The starting design is a nanobody directed against a C40 family peptidase from Bacteroidota, and it meets the target with all three CDR loops and part of its framework.

Target sequence: MLNHRLLTFLESWYGTRYRYGGIDSTGIDCSAFVQSFLVTLYGVMLPRTSQEQFTQCRKIKKSALQEGDLVFFRTQRKKAVSHVGVYLRNNKFAHASTSSGVMISDLDESYYSARFAGAGRYRMENESSR

Starting nanobody: QVKLEESGGGLVQAGGSLRLSCAASGRTSSINMMGWFRQTPGKERELVAAIHWAGGIAHYADSVKGRFTISRDNAKSTVYLQMNSLKPEDTAVYYCAARLSGESRLYWGPGTQVTVSS

Predicted structure:
Amino acid sequence: MLNHRLLTFLESWYGTRYRYGGIDSTGIDCSAFVQSFLVTLYGVMLPRTSQEQFTQCRKIKKSALQEGDLVFFRTQRKKAVSHVGVYLRNNKFAHASTSSGVMISDLDESYYSARFAGAGRYRMENESSR
Amino acid sequence: QVKLEESGGGLVQAGGSLRLSCAASGRTSSINMMGWFRQTPGKERELVAAIHWAGGIAHYADSVKGRFTISRDNAKSTVYLQMNSLKPEDTAVYYCAARLSGESRLYWGPGTQVTVSS
């Protein structure tokens, strides 16, 4: 069963348009969406950019992903991290996609699988269901 | 580096209102997000509200939605928490927090006591 608070949060944001550098309801980028997600559900204030989020997180194995962990991607020709989402469960993650806005995608989809850069955790003991 | 200073705490009757302020000084041009946390003795510090500095999008804990409003004044480098319909359960030390771009640490103010009597 998915967490009620998590479902409510996702419903409020689902389909919000992508805008590079955006951080408000008229448009949001990938790392700002993740900031909003983690601060709302887990009380964690993340750094602004996906590269900072990747650099500062505790690295974890893909096989150890849990709800609220971050998943990072290289979606540009550069080697730097350029995209981030929040892991939910069953290989699903929430993110602000450049083409479709805020949505849920699958880590096993070939596009994301080919671009996966790593996983990270900012919280180890907090329960979002509380 | 920034320095945060809360004000506006105090004693208030249940059902009343209070407004907290937090002024930031120092490298305020790097502020990305600010927020309010609260802590009661013996419990972990918990998020109350947070706001994105540039766009002004606000986030709230479920326990305060509809009663508290976070806002900011970028020109004064100040964040506010308007607290309405206060309940005894809102009694806590309230802390201002700031996230700066390019820095790994979260900055905290010294805290201000809010006490809501029944």
């Amino acid at each position: 069963m998915l967490n009620h608070r998590l479902l409510t949060f996702l419903e409020s944001w689902y389909g919000t348009r992508y805008r590079y550098g955006g951080i408000d309801s008229t448009g949001i980028d990938c790392s700002a969406f993740v900031q909003s997600f983690l601060v709302t559900l887990y009380g964690v204030m993340l750094p602004r950019t996906s590269q900072e989020q990747f650099t500062q997180c505790r690295k974890i194995k893909k096989s150890a992903l849990q709800e609220g962990d971050l998943v990072f991607f290289r979606t540009q020709r550069k080697k730097a991290v350029s995209h981030v989402g929040v892991y939910l469960r069953n290989n699903k993650f929430a993110h602000a996609s450049t083409s479709s806005g805020v949505m849920i995608s699958d880590l096993d989809e070939s596009y994301y699988s080919a671009r996966f850069a790593g996983a990270g955790r900012y919280r180890m003991e907090n329960e979002s269901s509380r | 580096q920034v320095k945060l200073e809360e004000s506006g705490g105090g004693l208030v009757q249940a059902g009343g209102s209070l407004r907290l302020s937090c002024a930031a000084s120092g490298r305020t041009s790097s502020i990305n997000m600010m927020g309010w946390f609260r802590q009661t003795p013996g419990k972990e510090r918990e998020l109350v509200a947070a706001i994105h500095w540039a766009g002004g999008i606000a986030h709230y804990a479920d326990s305060v939605k509809g009663r508290f409003t976070i806002s900011r004044d970028n020109a004064k480098s100040t964040v506010y928490l308007q607290m309405n319909s206060l309940k005894p359960e809102d009694t806590a030390v309230y802390y201002c927090a700031a996230r700066l771009s390019g820095e790994s640490r979260l900055y905290w103010g010294p805290g201000t006591q809010v006490t809501v009597s029944s």

Residues are numbered sequentially along each chain, without an antibody numbering scheme. The binder's M33, F37, R99 and L106 gather around target M45. In CDR2, H52 and H59 hydrogen-bond to target S36, while framework D62 forms a salt bridge with target R5. All structures and effects on binding described here are computational predictions, not laboratory measurements. Each round alters the reference, meaning the best design so far, and is compared with it.

The first round makes the substitution I57T in CDR2, where isoleucine rests against target W13, I23 and D24. On the matter of I57T, predicted binding is essentially unaffected, and the reference stands. Threonine hydrogen-bonds to the backbone of target I23, which may offset the lost packing.

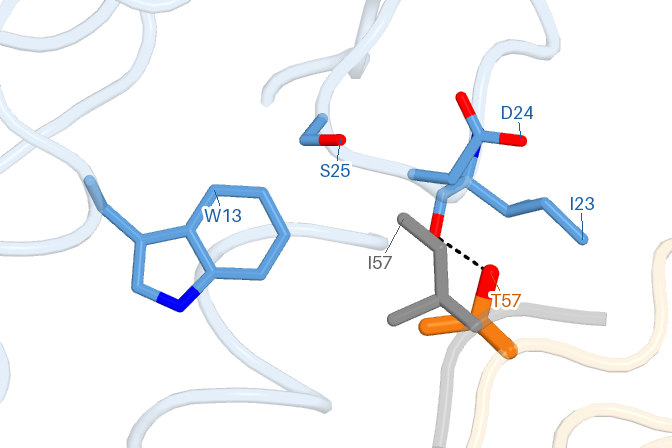
I57T beside target W13, I23 and D24, with the old side chain gray, the new one orange and target residues blue. In every panel, a dashed line is a polar contact in that particular model; the text counts only contacts that most of the models share.

L106F enlarges a CDR3 leucine that lies against target M45. The takeaway is that predicted binding deteriorates sharply. The variant cannot be placed with confidence, and a rigid ring may simply be too bulky here.

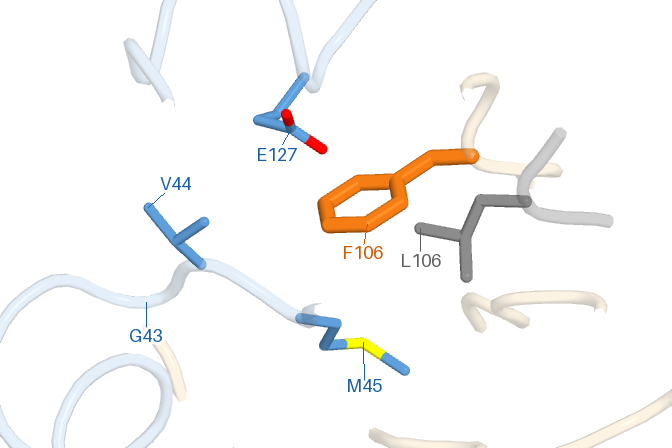
L106F with target G43, V44 and M45.

The next round combines I57R with S101Y, whose CDR3 serine only grazes target R48 and E52. Predicted affinity improves over the reference, and both substitutions are carried forward. R57 keeps the contact with target W13 and Y101 settles against target R48, although binder F37 and H52 lose some packing. Each new pairing could set a positive charge against an aromatic ring, but their contributions cannot be separated.

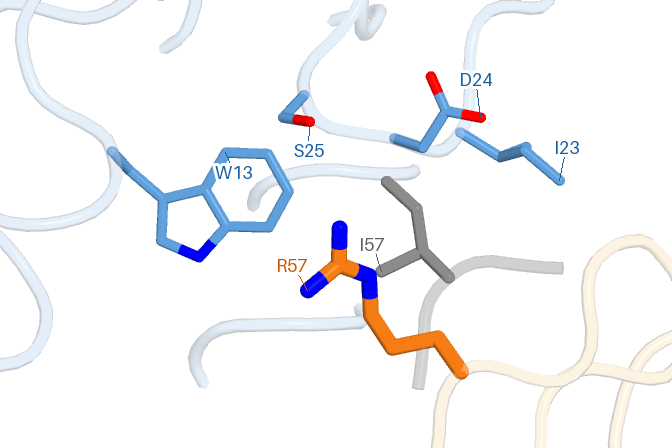
I57R with target W13, I23 and D24.

R57D reverses the charge of the side chain that leans on target W13. In this case, modelled binding suffers. Aspartate scarcely reaches target W13, I23 or D24, and the pose shifts. Its short reach and possible repulsion from target D24 are plausible causes.

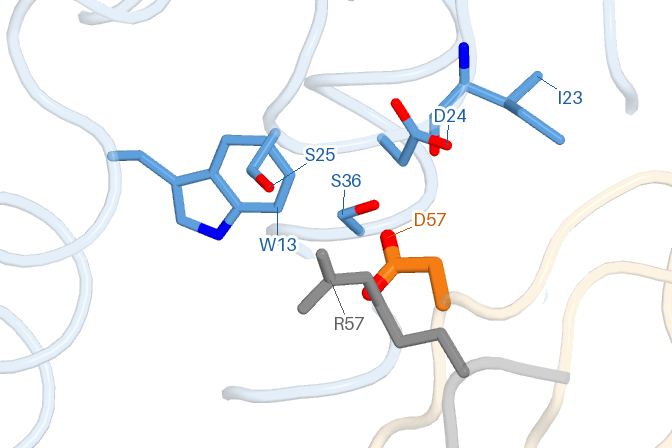
R57D with target W13, I23, D24 and S36.

A54Y and G102R place large side chains at CDR2 and CDR3 positions that only brush target I23 and E52, respectively. The result is weaker predicted binding. Y54 remains peripheral, and R102 hydrogen-bonds to target E52 through the backbone without forming a salt bridge. The contacts do not explain the decline.

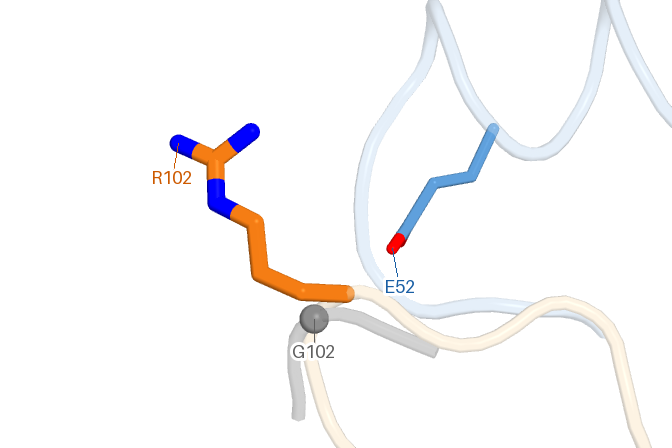
G102R beside target E52.

R99I replaces a CDR3 arginine that lies along target M45, L46 and P47 and hydrogen-bonds to the backbone of the first two. Expected affinity falls below that of the reference. Isoleucine preserves the packing, and binder R45 gains contact with target R130, but the hydrogen bonds disappear, which probably accounts for the cost.

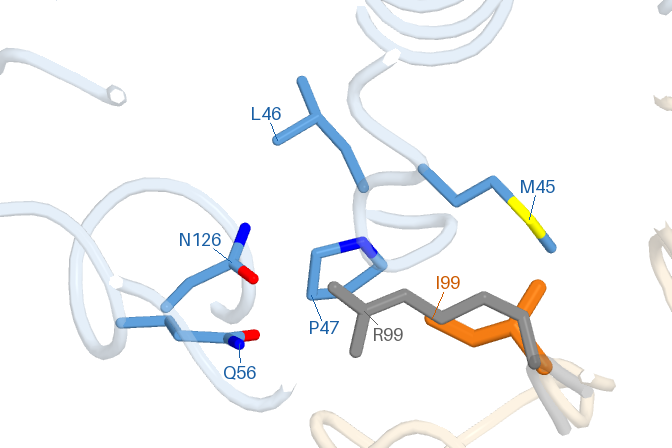
R99I with target M45, L46 and P47.

R99K exchanges the same arginine, with its bonds to the target backbone, for another positive residue. Here, predicted binding suffers severely, and no reliable pose emerges. Charge alone appears insufficient, perhaps because lysine offers neither arginine's array of hydrogen-bond donors nor isoleucine's compact nonpolar surface.

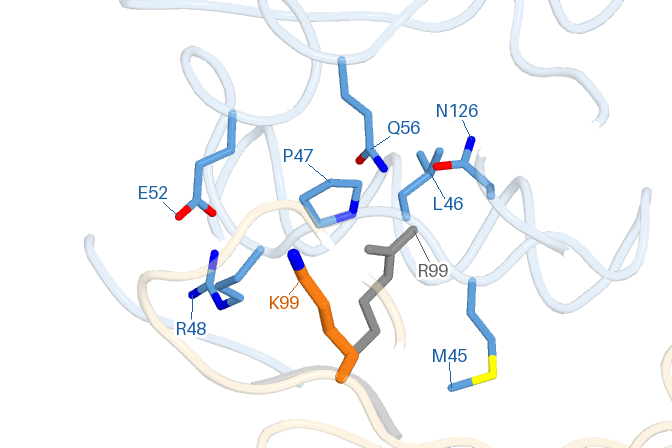
R99K laid onto the earlier design's pose, with target M45, L46 and P47.

A97M and G102Y enlarge small CDR3 residues that make marginal contact with target M45 and E52, respectively. The upshot is a steep deterioration in computed binding. The placement of the binder becomes uncertain, and crowding at either position could be responsible.

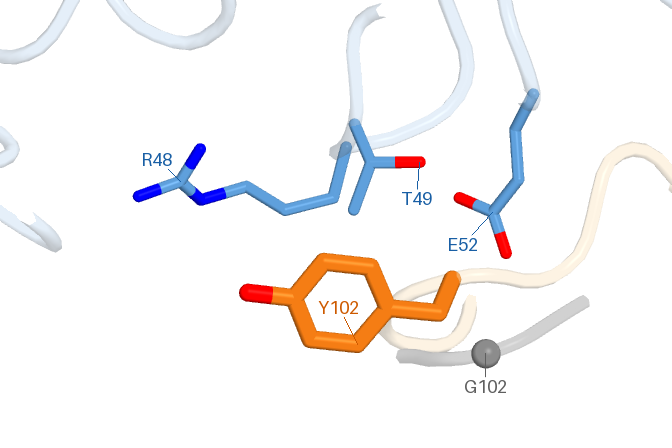
G102Y laid onto the earlier design's pose, with target R48, T49 and E52.

R57I restores isoleucine opposite target W13, while S104Y replaces a CDR3 serine that touches target Q56 and shares a backbone hydrogen bond with it. Predicted affinity declines from the reference. I57 recovers its original contacts, Y104 keeps those of serine, and binder H52 and H59 regain contact with target Q35 and S36, respectively. These gains leave the decline unexplained, and either substitution may cause it.

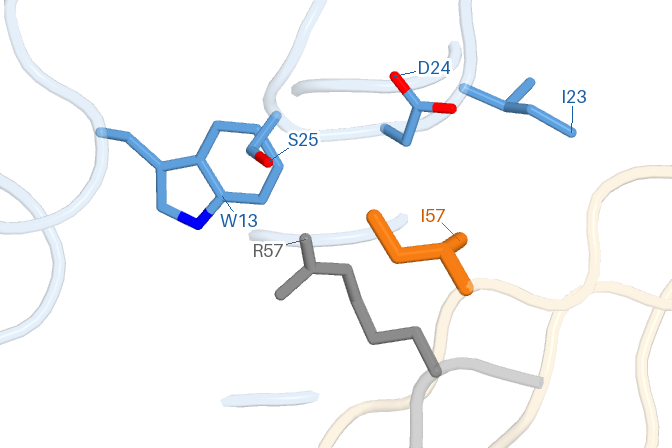
R57I with target W13, I23 and D24.

R57H tests an imidazole ring in place of the arginine against target W13. As to this substitution, modelled binding suffers. Histidine touches target W13 and D24, and binder H52 reaches target I23, but the pose shifts. Together with R57D, this suggests that arginine's length or charge helps to seat CDR2.

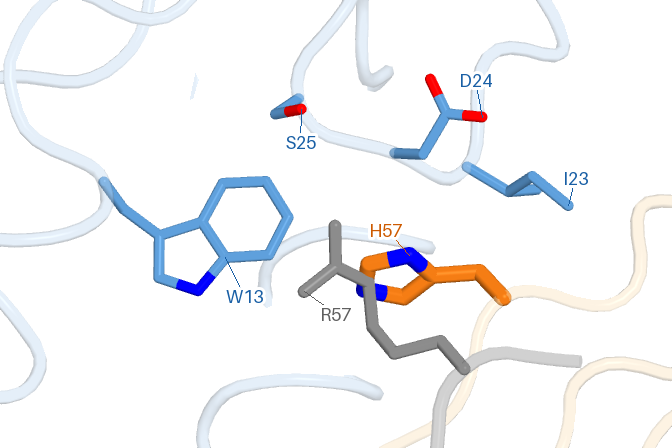
R57H with target W13, I23 and D24.

The following round pairs H52W with R99I. In the reference, H52 only skims target Q35 and S36, while R99 bonds to the backbone of target M45 and L46. The takeaway is that predicted binding improves, and this pair enters the reference. W52 spreads across target I23, Q35 and S36, and I99 lies against target M45 and L46. Because R99I alone is unfavorable on the same background, the gain points to tryptophan, which probably fills space that histidine leaves open.

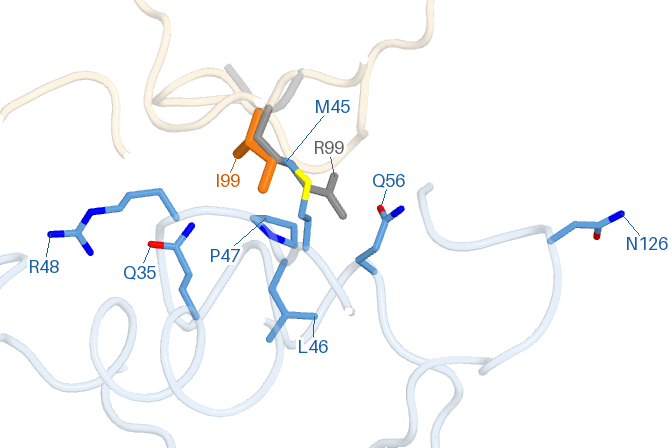
R99I with target Q35, M45, L46 and P47.

S104P introduces proline where serine makes a backbone hydrogen bond with target Q56. Expected affinity drops far below that of the reference. Proline still touches target Q56, and binder W52 gains contact with target A32, but the hydrogen bond is lost. Proline lacks an amide hydrogen and restricts the backbone, and either property could disturb this loop.

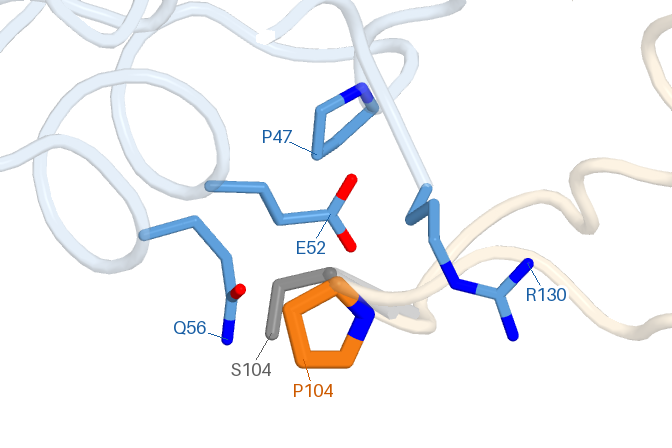
S104P with target P47, E52 and Q56.

G102A and S104D alter residues that form backbone hydrogen bonds with target E52 and Q56, respectively. For this pair, predicted binding suffers greatly. D104 keeps its bond, whereas A102 retains only faint contact with target E52. The loop may need glycine's flexibility, or aspartate may be repelled by target E52.

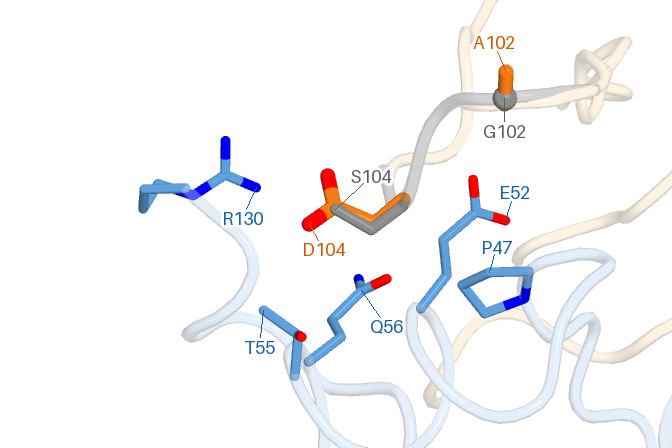
S104D and G102A with target E52, T55 and Q56.

I99W enlarges the residue against target M45 and L46, and R105L replaces a CDR3 arginine at the fringe of target Q56. The outcome is much weaker computed binding. No dependable pose is found. Tryptophan may overfill its site, although the effect of leucine cannot be excluded.

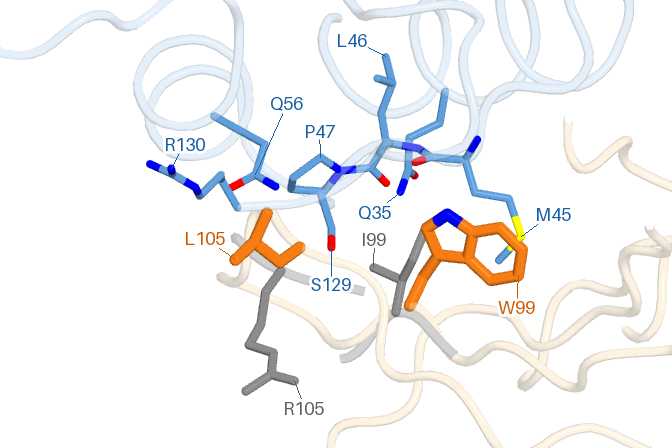
I99W and R105L laid onto the earlier design's pose, with target M45, L46 and Q56.

G102L and S104I put branched hydrophobic residues at the positions bonded through the backbone to target E52 and Q56. Predicted affinity shows a large decline from the reference. Both bonds vanish, L102 hardly meets the target, and I104 lies against target P47 and E52 instead. Binder R45 also approaches the like-charged target R130. The new packing appears to be a poor exchange for the loop's polar contacts.

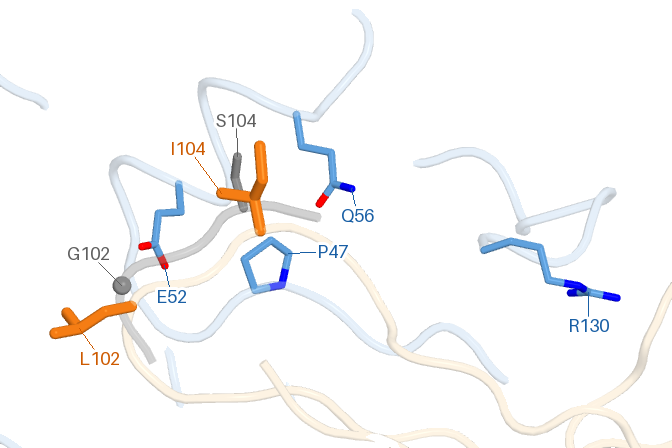
S104I and G102L with target P47, E52 and Q56.

I99L changes the branching of the side chain against target M45 and L46, while Y101K removes the ring against target R48. With these substitutions, modelled binding suffers heavily, and the pose is no longer trustworthy. Lysine would bring positive charge near target R48, a plausible penalty, but leucine's shape may also matter.

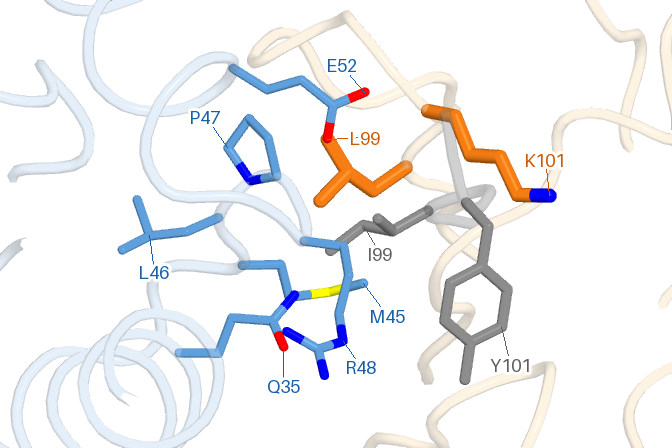
I99L and Y101K with target M45, L46, P47 and R48.

A54S and R105Q introduce neutral polar residues at positions that lightly touch target I23 and Q56, respectively. The takeaway is that predicted binding improves, and both are retained. The new residues remain peripheral, while binder M33 gains contact with target V39. The local contacts offer no clear explanation, so the effect may be indirect.

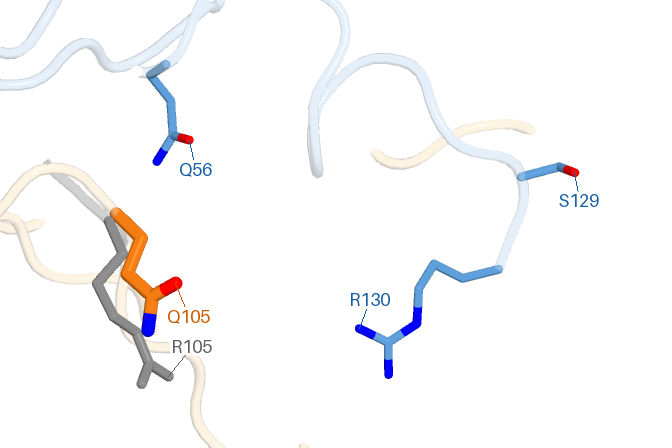
R105Q with target Q56, S129 and R130.

H59V replaces a CDR2 histidine that rests on target V39 and hydrogen-bonds to target T40. Expected affinity rises above that of the reference, and the substitution is kept. Valine gives up the hydrogen bond but maintains contact with target V39, suggesting that a compact nonpolar side chain suits this helix surface better.

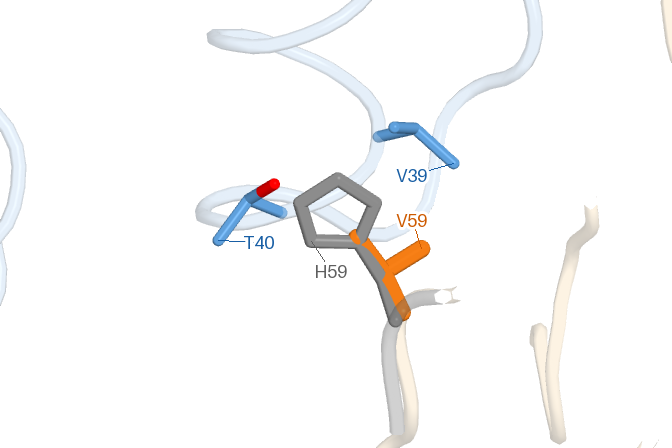
H59V with target V39 and T40.

The best design overall therefore carries H52W, A54S, I57R, H59V, R99I, S101Y and R105Q. It is predicted to bind far better than the starting nanobody, and its interface is modelled with confidence.

Final nanobody: QVKLEESGGGLVQAGGSLRLSCAASGRTSSINMMGWFRQTPGKERELVAAIWWSGGRAVYADSVKGRFTISRDNAKSTVYLQMNSLKPEDTAVYYCAAILYGESQLYWGPGTQVTVSS

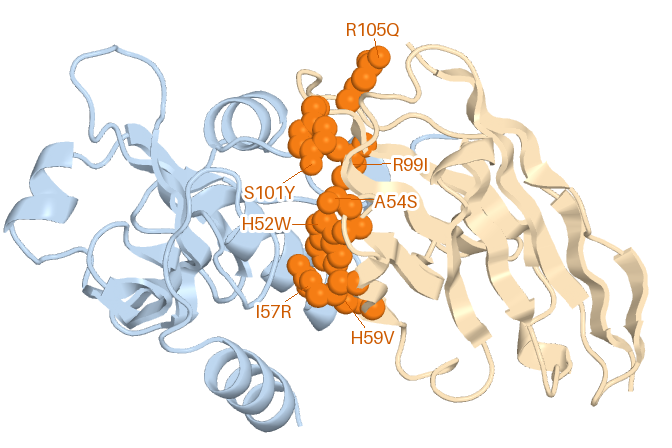
The final complex, with the target pale blue, the binder pale orange and side chains that differ from the start as orange spheres.

For this target, the predictions favor a closely fitted nonpolar surface around its M45, supplied by binder M33, F37, A97, I99 and L106. Isoleucine at position 99 is supported only in combination with W52, since on its own it fares worse than arginine. In CDR2, they favor tryptophan at 52 across target I23, Q35, S36 and V39, and a small hydrophobic residue at 59 against target V39. Arginine is preferred at 57, where it finally lies against target W13 and hydrogen-bonds to target S36 and the backbone of target I23. Binder N32 and D62 maintain their polar links to target Q35 and R5.

In CDR3, the favored arrangement places tyrosine at 101 against target R48, although this residue is never tested alone, and keeps G102 and S104 beside target E52 and Q56. Neutral polar residues at the peripheral positions 54 and 105 are favored as a pair. The predictions argue against phenylalanine at 106, lysine at 99, aspartate or histidine at 57, and proline at 104. Every variant that replaces G102 also fares worse, always with a second substitution present, so added bulk at this part of the loop is best avoided.